The target was the DUF4351 domain-containing protein from Actinoplanes.

Target sequence: MSNIPEQSELGREFAQRSREQGITEGWQQGITEGRVDLMRALLRAKFGEIDDLDDLARHLAGHDRDGNIARIVAGATPAELRS

Starting minibinder sequence: SEEEIKELALKAVKVWDFASLNPDTKEAIEATKEIIKEMEKHRENPLIAALIPFFKKVLKKLEKLLAEAEANQ

This is the structural model for those sequences.
Amino acid sequence: MSNIPEQSELGREFAQRSREQGITEGWQQGITEGRVDLMRALLRAKFGEIDDLDDLARHLAGHDRDGNIARIVAGATPAELRS
Amino acid sequence: SEEEIKELALKAVKVWDFASLNPDTKEAIEATKEIIKEMEKHRENPLIAALIPFFKKVLKKLEKLLAEAEANQ
């Protein structure tokens, strides 16, 4: 297998098999990235490719995500979102 | 309207939360299909347009996960 071992190589190897059987570790790992990806997509659509897009997306997704989405829709600037 | 866009974006995020916790269910698939349909009505808004392809990928993964779960029962 070409997966990267992260914690337990044995568990990783057989989790790959379980991963392809329905509830996969790839899906679980993607949940956290999916939340950041959602926020990144909103930020990119509103502000374009700003310097700290990924860092800002992670921050906003982890702290009052719903409020931050409302602020983005309401016209908050990146500076306002960072504070 | 701005309020409609805000409500739709927040609704989409809540659908993502639900699907993340219930990925092998018909309910997750139906909620995702519904939010995509709603977002297509507002595709002219760039924030909503950016979410559509993300949720279409989520839908494909959910359908695969449910089919696999049903095959393994």

However plausible they may seem, the structures and binding effects described here were computed, not measured.

Carrying Lys6 to Phe and Trp16 to Phe, both in helix 1, the binder was predicted to bind about as well as the starting design, which remained the reference for comparison. Phe6 kept the lysine's contacts with target Ala70 and Val73 and added Ile69, while Phe16 exchanged target Ile31 for Leu38. The pose shifted, and binder Leu10 lost target Ile69, so gains and losses in packing may have balanced.

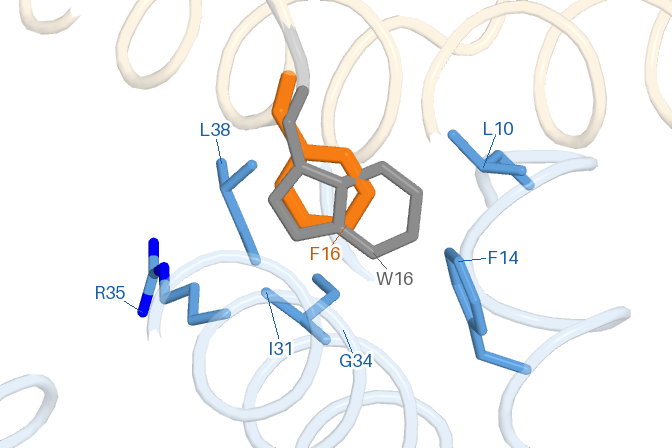
Trp16 to Phe, with the old binder laid onto the new pose, the old side chain gray, the new one orange, and target residues including Ile31, Arg35 and Leu38 blue. Only one of the repeated predictions is pictured each time, with dashes for its possible hydrogen bonds; only those that persist from model to model count as bonds in the text.

With Ser20 to Tyr in helix 1 and Phe55 to Leu in helix 3, predicted affinity diminished. Ser20 had rested against target Ile31 and Phe55 against target Leu38, but the variant could not be placed reliably. Crowding by the tyrosine and poorer packing by the leucine were both possible causes.

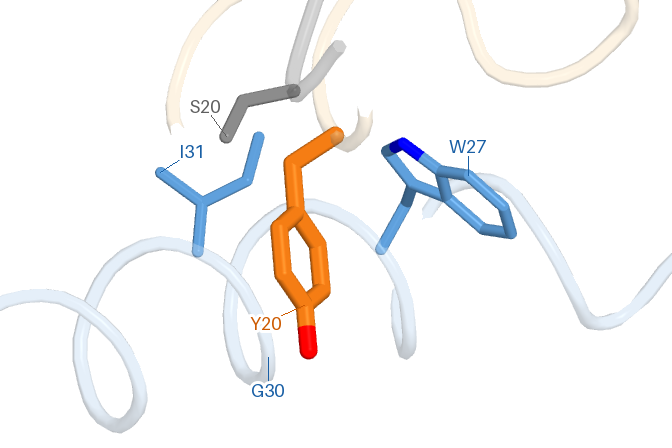
Ser20 to Tyr, shown with target Trp27, Gly30 and Ile31.

The modelled effect of Glu2 to Phe with Lys14 to Leu was strongly detrimental. In the reference, these helix 1 residues packed against target Val73 and formed a salt bridge with target Asp66, respectively. No dependable pose emerged for the variant. Leucine offered nothing to pair with a carboxylate, although the phenylalanine may have shared the blame.

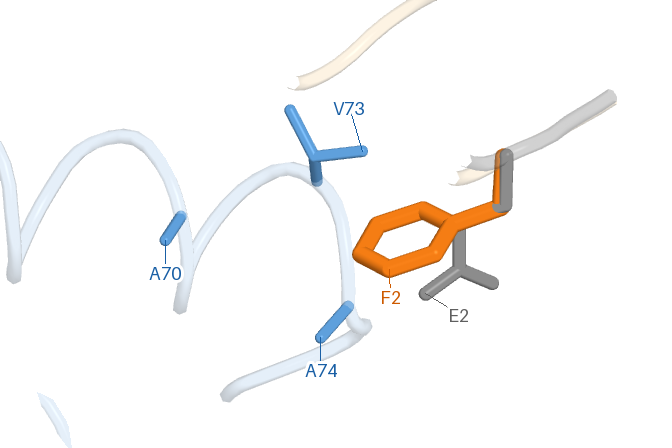
Glu2 to Phe, laid onto the earlier pose, with target Ala70, Val73 and Ala74.

Leu51 to Val with Phe54 to Leu, in helix 3, was predicted to be roughly neutral, and the reference stood. Val51 still reached target Leu38 and Leu42, whereas Leu54 kept Leu38 but gave up Gly34 and Asp37. Binder Trp16, Leu47 and Phe55 also shed contacts. The thinner packing did not explain why the smaller residues were tolerated.

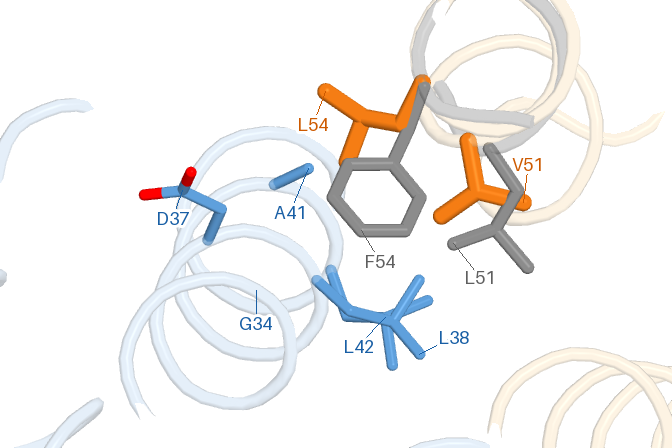
Leu51 to Val and Phe54 to Leu, with target Gly34, Asp37, Leu38 and Leu42.

Leu47 to Val, made alone, amounted to a predicted setback. From helix 3, the leucine had spanned target Leu42, Ala45, Lys46 and Val73; with valine, the binder's placement became uncertain. A shorter side chain, branched next to the backbone, probably could not fill the same space.

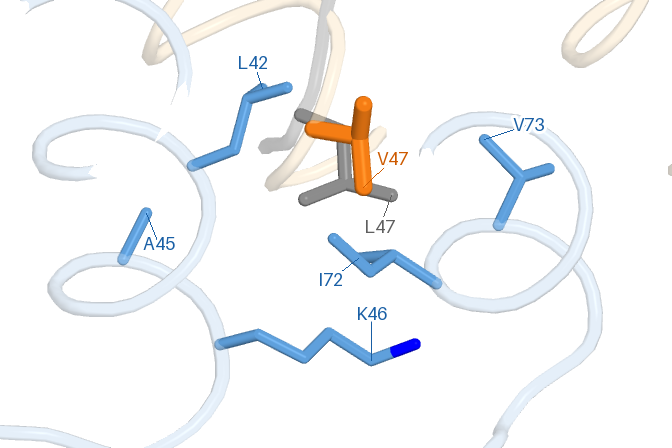
Leu47 to Val, among target Leu42, Ala45, Lys46 and Val73.

Carrying Ser20 to Ala and Ile29 to Val, the binder formed a far stronger predicted interaction and became the new reference. Ala20 lay against target Ile31 as serine had, and position 29, in helix 2, had no consistent target contact before or after. Binder Ala50 and Leu62 actually lost target Ala41 and Trp27, respectively, so contacts did not account for the gain. Alanine's preference for helices and its nonpolar surface may have helped, but neither mutation was tested alone.

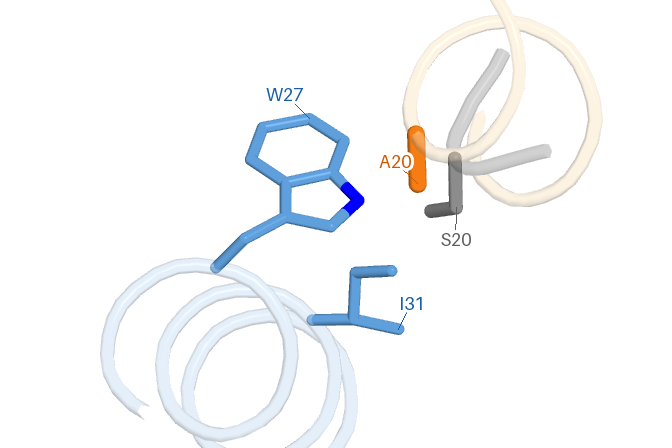
Ser20 to Ala, shown with target Trp27 and Ile31.

After Glu2 to Asp and Ile5 to Trp, near the start of helix 1, computed affinity fell below that of the reference. Glu2 had packed against target Val73 and Ala74, and Ile5 against Val73. Both replacements only grazed Val73, suggesting that aspartate was too short, tryptophan too bulky to settle, or both.

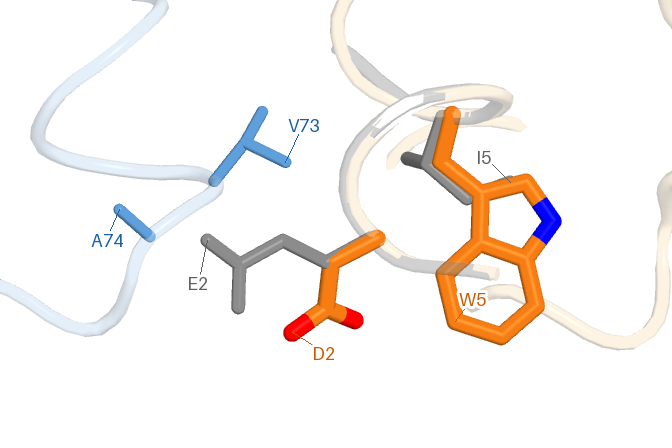
Glu2 to Asp and Ile5 to Trp, with target Val73 and Ala74.

The expected effect of binder Leu10 to Tyr on affinity was severely detrimental. This helix 1 leucine had fitted against target Asp66 and Ile69, and the variant yielded no trustworthy pose. Because the mutation stood alone, the loss could be assigned to it, most likely through a poor fit of the larger, rigid ring.

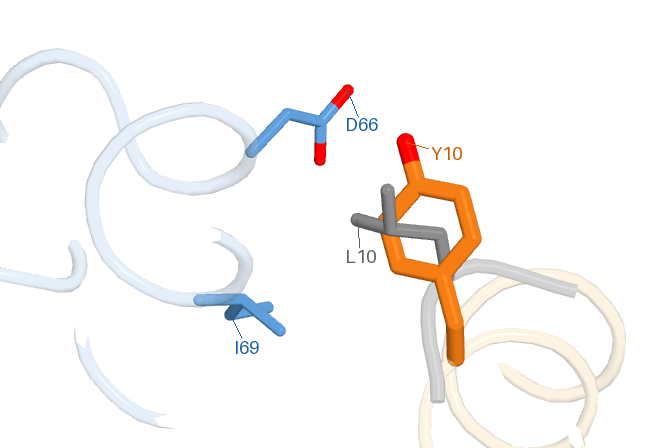
Binder Leu10 to Tyr, shown with target Asp66 and Ile69.

Ile5 to Phe with Trp16 to Phe gave what was predicted to be a worse binder. Position 5 lost its steady contact with target Val73, while Phe16 kept target Ile31, Gly34 and Arg35 but missed Leu38, which tryptophan reached in this reference. Phe16 had earlier appeared in a neutral pair, which cast some suspicion on Phe5 without settling the matter.

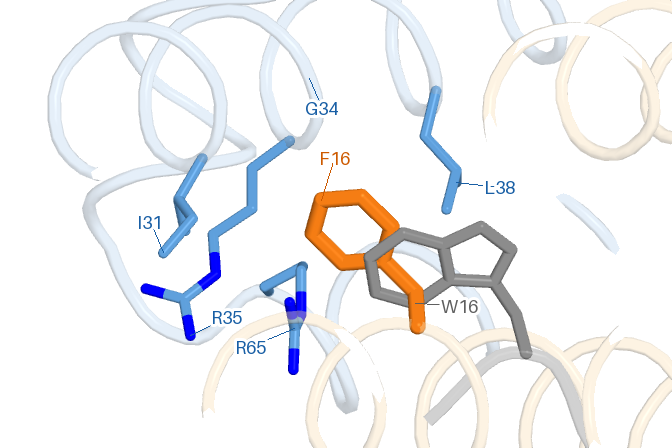
Trp16 to Phe, among target Ile31, Gly34, Arg35 and Leu38.

Taken together, Lys14 to His and Pro53 to Glu were a predicted improvement, and both entered the reference. His14 replaced the salt bridge to target Asp66 with a hydrogen bond and packing against the same residue, while binder Glu2 lost target Val73. Position 53 had no lasting target contact in either form, though removing a proline may have steadied helix 3. Either mutation could have supplied the benefit.

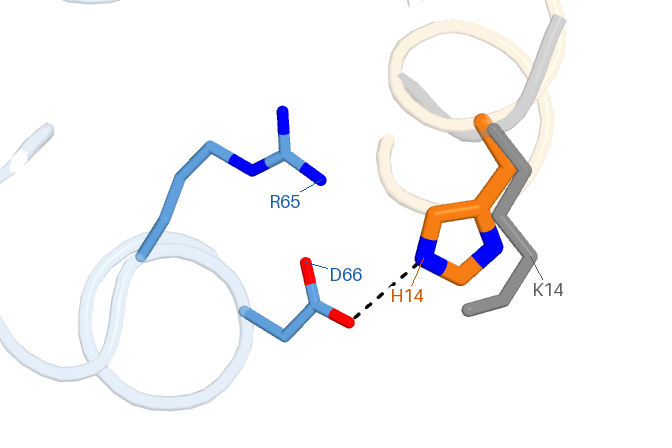
Lys14 to His, shown with target Arg65 and Asp66.

Bearing Leu10 to Tyr and Leu21 to Ile in helix 1, the binder made a weaker modelled interaction than the reference. Tyr10 kept target Asp66 but lost Ile69, and position 21 stayed at the margin of the interface. The pose moved: binder Trp16 left target Ile31 for the target's own Leu10 and Phe14, and the backbone of binder Ala20 hydrogen-bonded to target Ser8. These new contacts apparently did not compensate for the disturbance.

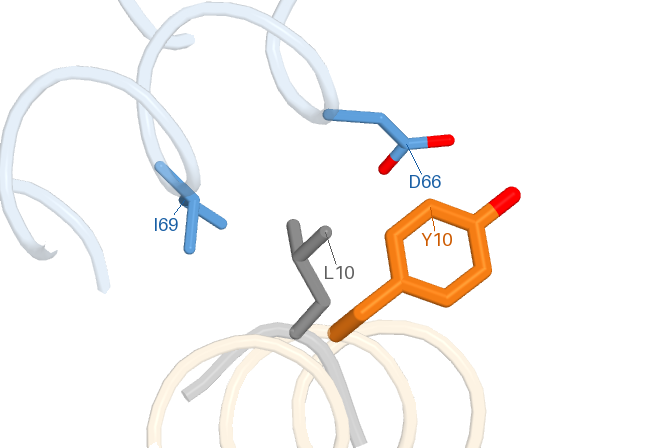
Binder Leu10 to Tyr, with Asp66 and Ile69 of the target.

Predicted affinity dropped steeply with Ala20 to Thr and Leu51 to Phe. Ala20 had lightly brushed target Trp27 and Ile31, and threonine brushed only Trp27. Phe51 kept target Leu42 but lost Leu38, and binder Val13 and Phe55 lost Leu38 too. Added bulk at either site may have lifted the binder away from this central hydrophobic residue.

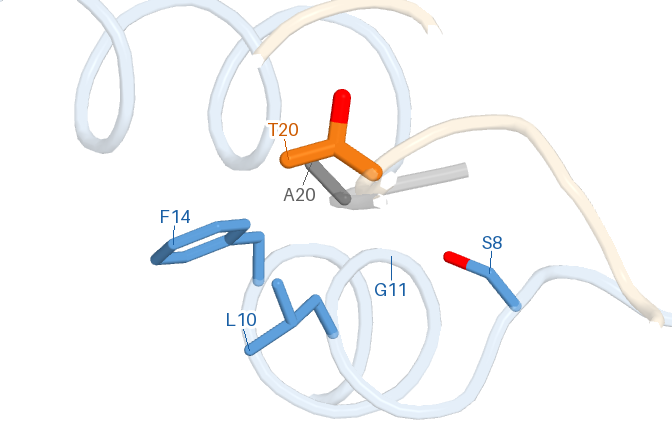
Ala20 to Thr, with the old binder laid onto the new pose and target Ser8, Leu10, Gly11 and Phe14 drawn.

The computed effect of binder Leu10 to Asp with Leu47 to Ile was highly unfavorable. Asp10 put a negative charge beside target Asp66 in place of nonpolar packing, and binder His14 stopped packing there. Of the leucine's target partners, Leu42, Lys46, Ile72 and Val73, Ile47 retained only Lys46. Charge repulsion and altered branching were each a plausible cause.

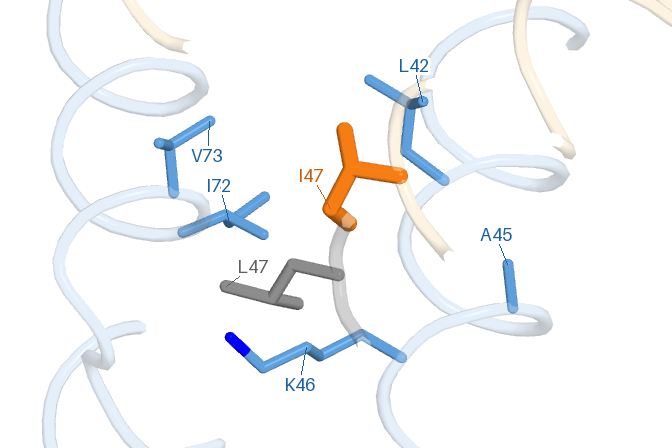
Leu47 to Ile, among target Leu42, Lys46, Ile72 and Val73.

Pro23 to Glu, in a loop, with Pro46 to Met, in helix 3, was probably a neutral change according to the prediction, and neither was kept. Glu23 gave up the proline's packing against target Trp27. Met46 skimmed target Ala45, as proline had, along with Lys46. Elsewhere, binder Leu21 gained packing against target Ile31 and His14 lost it against target Asp66, so small effects may have cancelled.

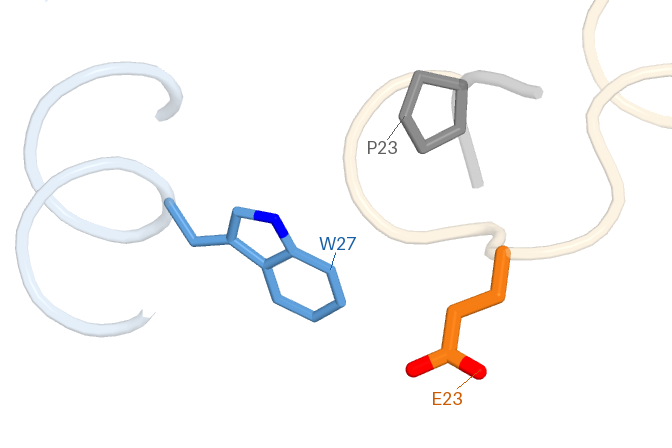
Pro23 to Glu, with the old binder laid onto the new pose and target Trp27 drawn.

Pro46 to Val, the only mutation in its step, amounted to a predicted improvement and joined the reference. Valine turned a glancing contact with target Ala45 into steady packing, which methionine had not done. That closer fit was a likely reason, perhaps aided by a backbone freed from proline's constraints.

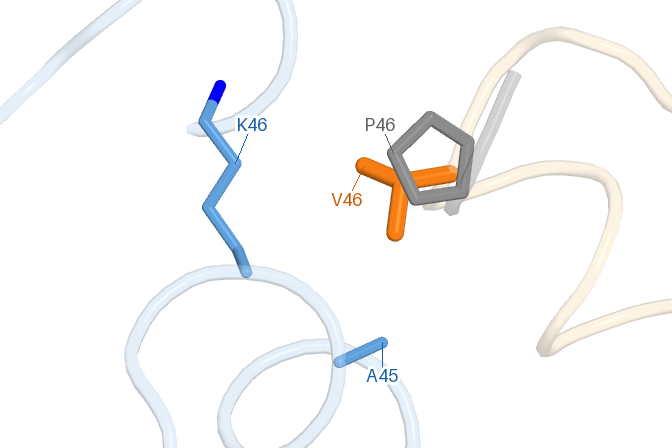
Pro46 to Val, shown with target Ala45 and Lys46.

Carrying Phe54 to Tyr, the binder roughly matched the reference in predicted affinity, and the mutation was not retained. Tyrosine preserved packing against target Asp37 and Leu38, reached Ala41 and added a hydrogen bond to Asp37. However, binder Val46 lost target Ala45, and Leu51 and Phe55 lost target Leu38. The new polar contact seemed to be offset by lost hydrophobic ones.

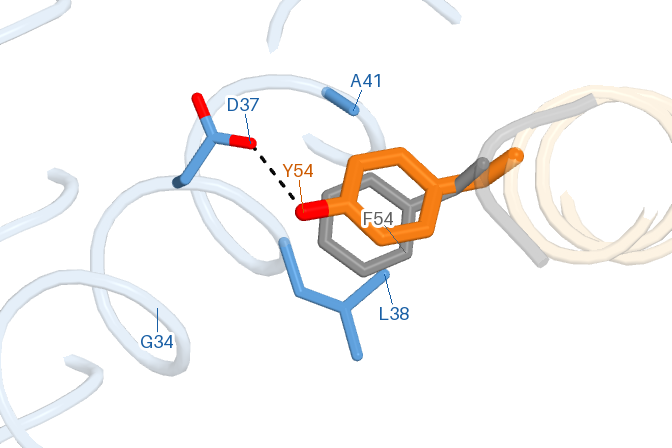
Phe54 to Tyr, among target Gly34, Asp37, Leu38 and Ala41.

With Asp17 to Gln and Leu47 to Val, expected affinity was greatly diminished. Asp17, in helix 1, had formed salt bridges with target Arg35 and Arg65, which the uncharged glutamine scarcely touched. Val47 kept only target Val73, and binder His14 and Phe55 also lost packing. New contacts from Val46 to target Lys46, and from Leu62 and Leu65 to target Trp27, did not make up the difference. Since Val47 had been unfavorable alone, the cost of losing the salt bridges could not be separated out.

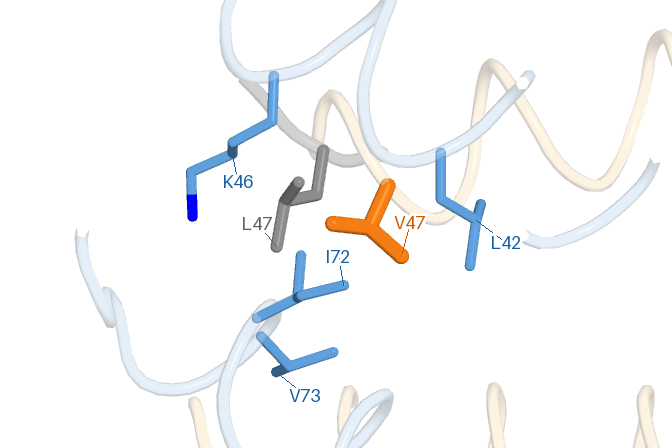
Leu47 to Val, with target Leu42, Lys46, Ile72 and Val73.

The best design of the series combined Lys14 to His, Ser20 to Ala, Ile29 to Val, Pro46 to Val and Pro53 to Glu. Its interface was modelled with confidence, and it was predicted to bind far better than the start.

Final sequence: SEEEIKELALKAVHVWDFAALNPDTKEAVEATKEIIKEMEKHRENVLIAALIEFFKKVLKKLEKLLAEAEANQ

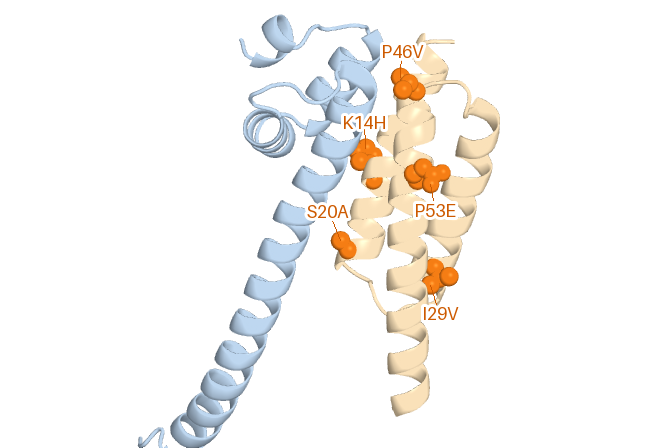
The whole final complex, with the target pale blue, the binder pale orange and side chains that differ from the start as orange spheres.

Against this target, the predictions favored two binder helices presenting closely fitted, mostly hydrophobic side chains. On helix 1, Ile5 met target Val73, Leu10 and Val13 met target Ile69, and Trp16 lay across target Ile31, Gly34, Arg35 and Leu38. On helix 3, Val46 met target Ala45, Leu47 spanned target Leu42, Lys46, Ile72 and Val73, and Leu51, Phe54 and Phe55 gathered around target Leu38. Single mutations gave the clearest evidence, favoring leucine over tyrosine at binder position 10, valine over proline at 46 and leucine over valine at 47. Position 54 was more permissive, with leucine and tyrosine both appearing in neutral variants.

Paired mutations suggested, less firmly, an acidic residue at binder position 17 for target Arg35 and Arg65, a hydrogen-bond donor such as histidine at 14 for target Asp66, and a small residue such as alanine at 20. With the same caution, the predictions argued against aromatic residues at binder positions 5 and 51, a negative charge at 10, added bulk at 20 and isoleucine at 47.